Scientist: The target is the molecular chaperone Hsp90 from Lachnospiraceae: MTREALKQEVERFLEAYSLCPEGKAAAQAYLEAFGTEHEQEKAKALIQEIKEDIIGIDDLIAFAESEAGKAFFGEEGAKNTAAAAKEAKAKGEDTCICPACQSGKILLANEREIIG

The starting antibody Fv, with heavy (H:) and light (L:) chains each numbered sequentially, is: VH: QVQLVQSGAEVKKPGASVKVSCKASGYTFKYAYINWMRQAPGQGLEWMGWIRIYRGTPTYADKFQGRVTFTLDTSISTAYMELSRLRSDDTAVYYCARAYSFIAPDMFDKWGQGTLVTVSS VL: DVVMTQSPLSLPVTLGQPASISCRSSQSLLYSDGNSDLHWYLQKPGQSPQLLIYLGSNRLWGVPDRFSGSGSGTDFTLKISRVEAEDVGVYYCMQARGLTITFGQGTKLEIK

Backbone model:
Amino acid sequence: MTREALKQEVERFLEAYSLCPEGKAAAQAYLEAFGTEHEQEKAKALIQEIKEDIIGIDDLIAFAESEAGKAFFGEEGAKNTAAAAKEAKAKGEDTCICPACQSGKILLANEREIIG
Amino acid sequence: QVQLVQSGAEVKKPGASVKVSCKASGYTFKYAYINWMRQAPGQGLEWMGWIRIYRGTPTYADKFQGRVTFTLDTSISTAYMELSRLRSDDTAVYYCARAYSFIAPDMFDKWGQGTLVTVSS
Amino acid sequence: DVVMTQSPLSLPVTLGQPASISCRSSQSLLYSDGNSDLHWYLQKPGQSPQLLIYLGSNRLWGVPDRFSGSGSGTDFTLKISRVEAEDVGVYYCMQARGLTITFGQGTKLEIK
């Protein structure tokens, strides 16, 4: 992806409602540094934060099938979430299907391009 | 069932410190956050900050920066909040609450029962 | 910080009648997917707060369908279609769109 396309993906990442506070801070710092001498430093920090936060598809399945997931979504909602995650896994997905993790996966796949 | 159980009430003098514990029981998702809030008598809720259970990295609200410390003992599934240099206006019920990183890190689905801290001379 | 302003602060309601609580934020809470980072809690007398509504309009499992959340961006409303005795308590809106979390002042709902 181009440098501008990757910036747009970081903007999408920041707009994911499922993004943790540390991920928000790292994404904001990168966007603020874009086009400055600090861009590369902030890109490295953002990639490291994503590596620490990204959640596997099996972790999503485990949560949806847990008592905590059932209490949060209700039994039917939890079953639907687990089914969607298992379907994605069967198609080769290894990353959580939430917006933050899907965008984070794209950024990780372009680590060399975003860091330089 | 998941529960957050807090330590008992405390009475402190101005200038002292207090350390409140919050123990999680039942299933604990490894990407969870513990948030700390307080509520002065007859007042509303005030957010103090959070700590990521998995990474142990705290974030503090500006008002409490320099006076509050969040820590974890992951071996016993317990989070701690320590507030130093106590003043009479720190008298409040202190709550811990849990959220999940990938669902929404700011939706508190489980709260502790609260810990009353009274600061009086 | 994002300022959350609730109105009214005191809400006496006749049993069985509707109730409406307003929450306004000083900044937009909207995400690009149309969700707003706005949540509603009820604190019943002597209890810890409990989550009712998340992301503007989604009821948590087990919350009665007489509760509904609406609004987007900066202006939000919690409605109770028919107030019951168990609905007594203080209602708080909360946001975390930015890096900090702030609550509204609370609305105390009482049966008159």

Colleague: All structures and outcomes here are computed predictions, untested by experiment.

Scientist: L:Leu60 in CDR-L2 rests against target Phe72. Would L:L60W be worth keeping?

Colleague: Not especially; predicted binding barely changes. Tryptophan meets the same residue, apparently gaining nothing from its bulk. The starting design remains our reference.

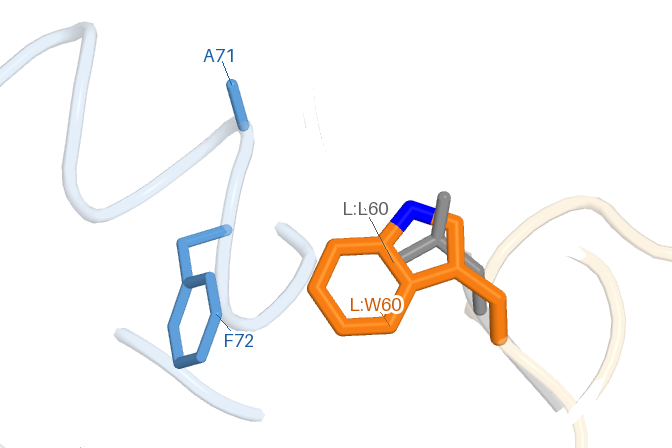
L:L60W beside target Ala71 and Phe72, with the old side chain gray, the new one orange and target residues blue. Here and below, any dashes link polar atoms that lie close in one sampled model; the discussion ignores those that don't recur across predictions.

Scientist: What happens to binding with L:L60F, at that same contact?

Colleague: It likely goes up, and this mutant becomes the reference. Phenylalanine still meets target Phe72, while H:Val2 gains target Glu67, Ala68 and Ala71. A single ring may fit here better than either leucine or tryptophan.

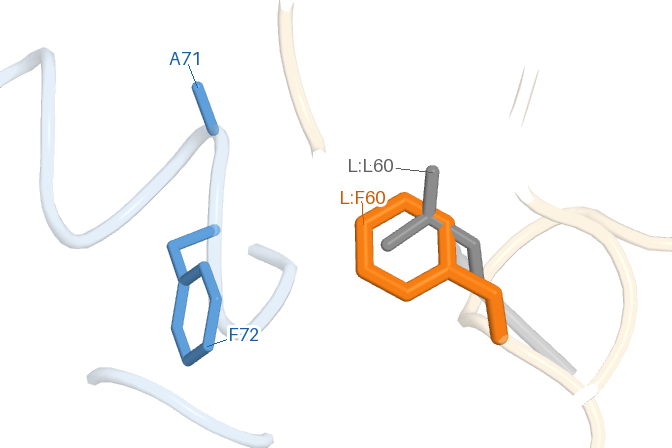
L:L60F beside target Ala71 and Phe72.

Scientist: H:Phe102 in CDR-H3 lies among target Phe13, Leu19, Cys20, Ile54 and others, with a backbone hydrogen bond to Ser18. Does H:F102P improve on the reference?

Colleague: No, predicted binding declines. Proline reaches only target Ile55, probably because it is too small to replace the aromatic ring.

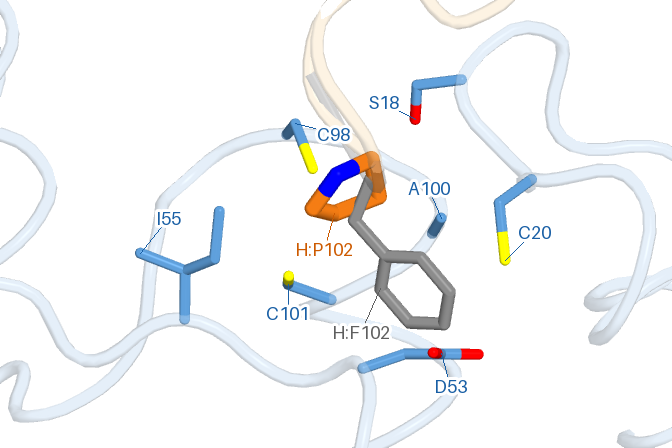
H:F102P with target Ser18, Cys20, Asp53 and Ile55.

Scientist: L:Ser32 in CDR-L1 hydrogen-bonds to target Glu15, while H:Asp106 in CDR-H3 and L:Arg59 in CDR-L2 have no steady target partner. Is H:D106Q/L:S32G/L:R59L worth adopting?

Colleague: Yes, modelled binding improves, and all three swaps enter the reference. Glutamine meets target Pro21, glycine bonds to Glu15 through its backbone, and leucine makes no lasting contact. The Pro21 contact may help, but this mutant cannot separate the three.

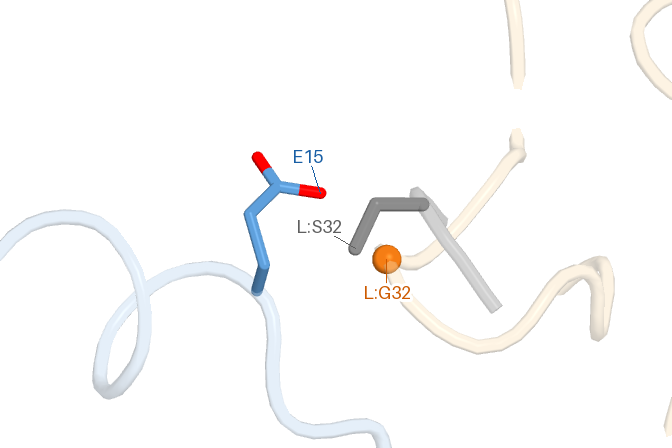
L:S32G beside target Glu15.

Scientist: H:Ala104 in CDR-H3 touches target Phe72. What does H:A104V do to binding?

Colleague: It likely rises, so valine joins the reference. It only grazes Phe72, which doesn't explain the gain. However, H:Phe102 gains target Phe63 while losing its bonds to Ser18, H:Ile103 gains target Phe72, and H:Arg55 forms a salt bridge with target Asp53. The branched side chain may reshape the loop.

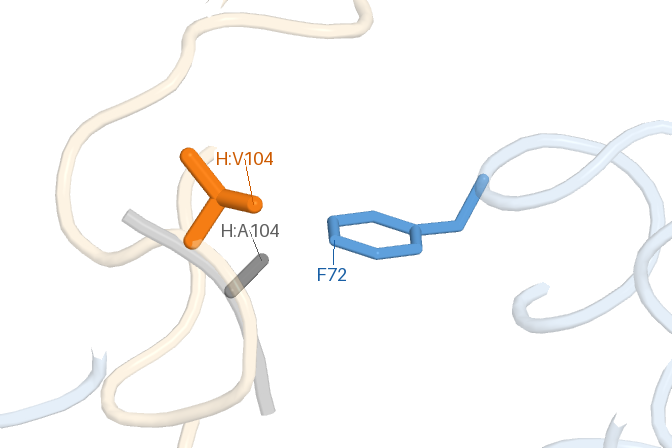
H:A104V beside target Phe72.

Scientist: H:Tyr100 in CDR-H3 contacts target Phe63 and Phe72. Does H:Y100V bind better than the reference?

Colleague: No, it is predicted to bind less well. Valine keeps Phe63 but loses Phe72, suggesting that spanning both takes a longer side chain.

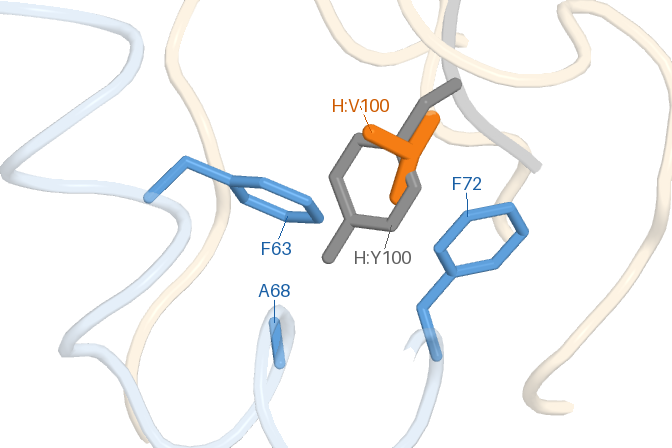
H:Y100V with target Phe63, Ala68 and Phe72.

Scientist: L:Asn35 in CDR-L1 just brushes target Tyr17. Would L:N35Y be worth keeping?

Colleague: Not especially; computed binding hardly moves, so asparagine stays. Tyrosine settles against Tyr17, and L:Asp33 bonds to that residue's backbone, but added contacts evidently need not bring a benefit.

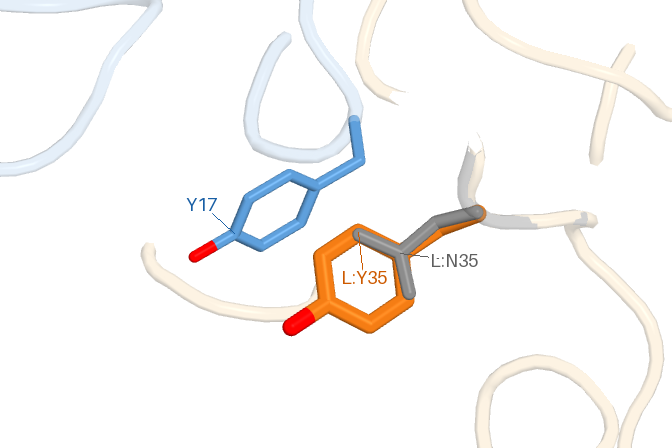
L:N35Y beside target Tyr17.

Scientist: H:Phe102 now sits against target Ile55 and Phe63. What happens with H:F102P in this setting?

Colleague: Binding likely drops sharply. Proline retains only Phe63, and the salt bridge from H:Arg55 to target Asp53 disappears. Proline probably underfills this hydrophobic patch and may also constrain the loop's backbone.

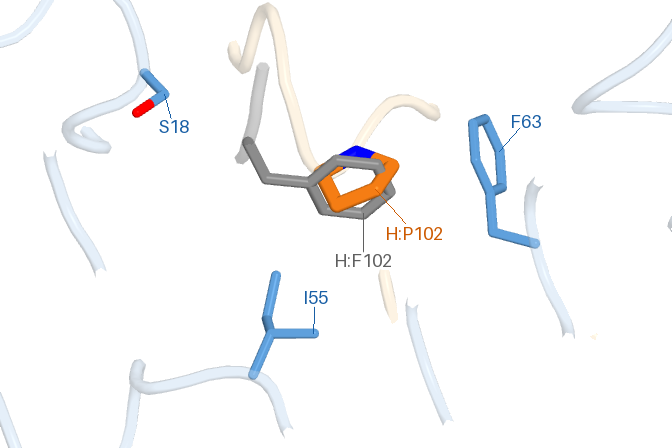
H:F102P with target Ser18, Ile55 and Phe63.

Scientist: H:Met107 in CDR-H3 leans on target Phe72. Is H:M107Y an improvement over the reference?

Colleague: No, predicted binding is far weaker. Tyrosine still touches Phe72, but H:Tyr100 loses its own contact there. A rigid ring may crowd a space that flexible methionine shares easily.

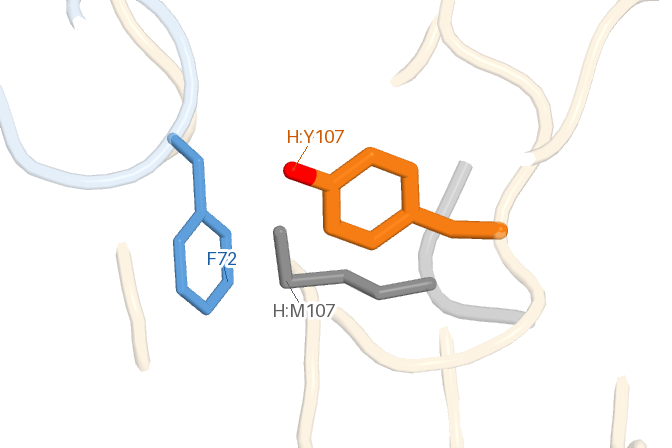
H:M107Y beside target Phe72.

Scientist: Returning to H:Phe102, against target Ile55 and Phe63, is H:F102I worth adopting?

Colleague: No, modelled binding declines. Isoleucine keeps both partners and adds target Leu60, yet H:Arg55 loses its salt bridges to target Glu49 and Asp53. Hydrophobicity alone seems insufficient; the ring's shape may help position the neighbouring loops.

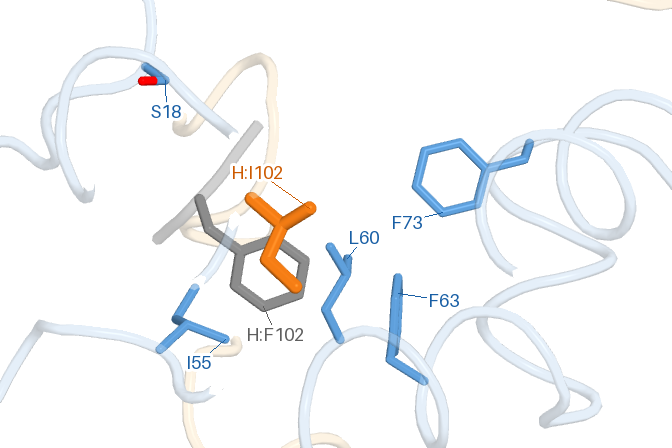
H:F102I with target Ile55, Leu60 and Phe63.

Scientist: H:Phe29 in CDR-H1 also touches target Phe63. How does binding respond to H:F29T?

Colleague: It likely stays put, and the reference is unchanged. Threonine has no steady target contact, so this ring seems dispensable, perhaps because CDR-H3 still covers Phe63.

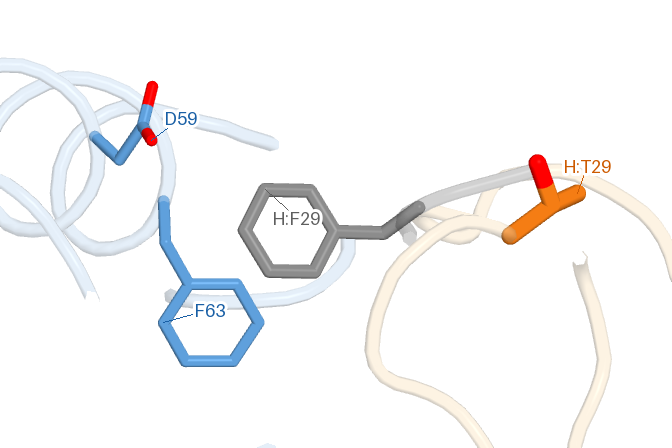
H:F29T with target Asp59 and Phe63.

Scientist: H:Ile103 in CDR-H3 nestles against target Phe72 and Phe73. Does H:I103Q beat the reference?

Colleague: No, binding is expected to weaken. Glutamine holds only Phe73, and its polar amide probably suits these aromatic rings poorly.

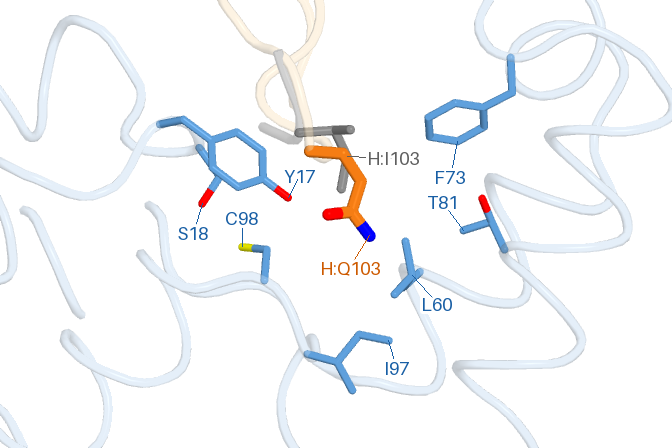
H:I103Q with target Tyr17, Leu60 and Phe73.

Scientist: H:Y100V/H:F102P/L:N35Y replaces two rings covering target Ile55, Phe63 and Phe72, plus the asparagine near target Tyr17. Would that combination be worth keeping?

Colleague: No, predicted binding falls. On the target, valine only skims Phe63 and Ala68, proline meets Ile55 and Phe63, and tyrosine meets Tyr17. The single mutants suggest that the heavy-chain swaps are responsible.

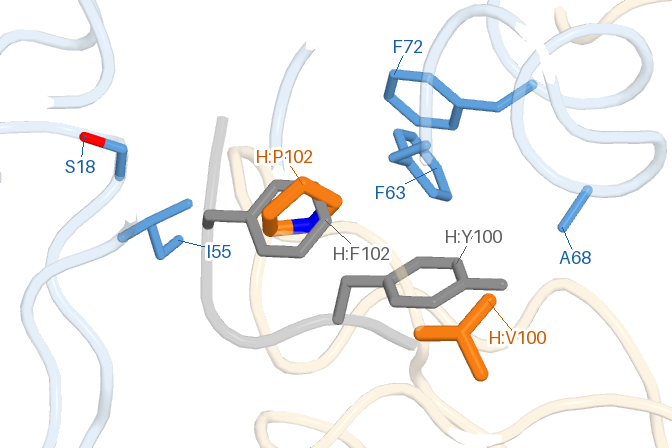
H:Y100V and H:F102P with target Ile55, Phe63, Ala68 and Phe72.

Scientist: L:Gly32 bonds through its backbone to target Glu15. What happens with the reversal L:G32S?

Colleague: Binding likely holds level, so glycine stays. Serine preserves the bond between the backbones, which needs no particular side chain. The earlier gain therefore probably came from H:D106Q, L:R59L or both.

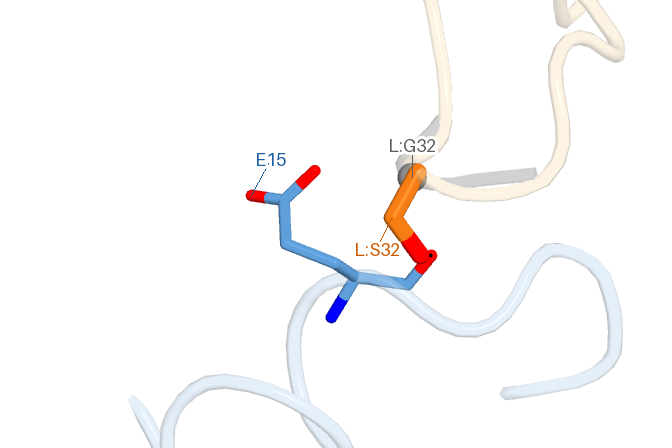
L:G32S beside target Glu15.

Scientist: Which design is best overall?

Colleague: The one carrying H:A104V/H:D106Q/L:S32G/L:R59L/L:L60F. It has a confidently modelled interface and is predicted to bind far better than the start: VH: QVQLVQSGAEVKKPGASVKVSCKASGYTFKYAYINWMRQAPGQGLEWMGWIRIYRGTPTYADKFQGRVTFTLDTSISTAYMELSRLRSDDTAVYYCARAYSFIVPQMFDKWGQGTLVTVSS VL: DVVMTQSPLSLPVTLGQPASISCRSSQSLLYGDGNSDLHWYLQKPGQSPQLLIYLGSNLFWGVPDRFSGSGSGTDFTLKISRVEAEDVGVYYCMQARGLTITFGQGTKLEIK

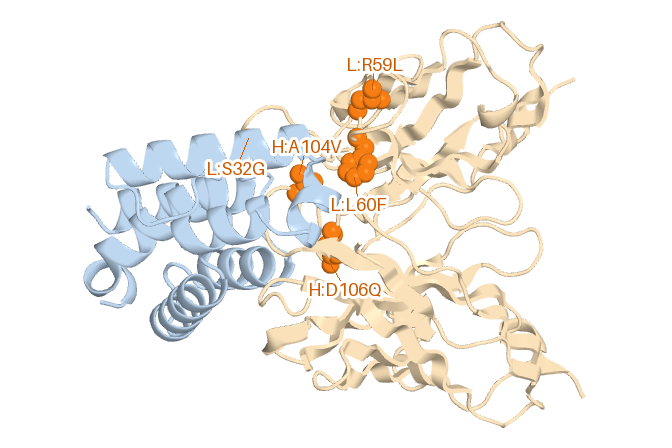
The final complex, with the target pale blue, the binder pale orange and side chains that differ from the start as orange spheres.

Scientist: So what does this target want from a binder?

Colleague: The predictions favor a closely fitted, hydrophobic CDR-H3 over target Ile55, Phe63, Phe72 and Phe73. That means aromatic rings at H:Tyr100 and H:Phe102, branched nonpolar side chains at H:Ile103 and H:Val104, and flexible H:Met107, with the single ring of L:Phe60 alongside.

Around that patch, H:Arg52 and H:Arg55 pair with the target's acidic Glu22, Glu49, Glu52 and Asp53, while the light chain holds target Glu15 and Lys24, though no swap tests those salt bridges directly. H:Phe29, L:Gly32 and L:Asn35 tolerate the alternatives tried. The predictions argue against removing either of those CDR-H3 rings, making H:Ile103 polar or putting a bulky ring in place of H:Met107.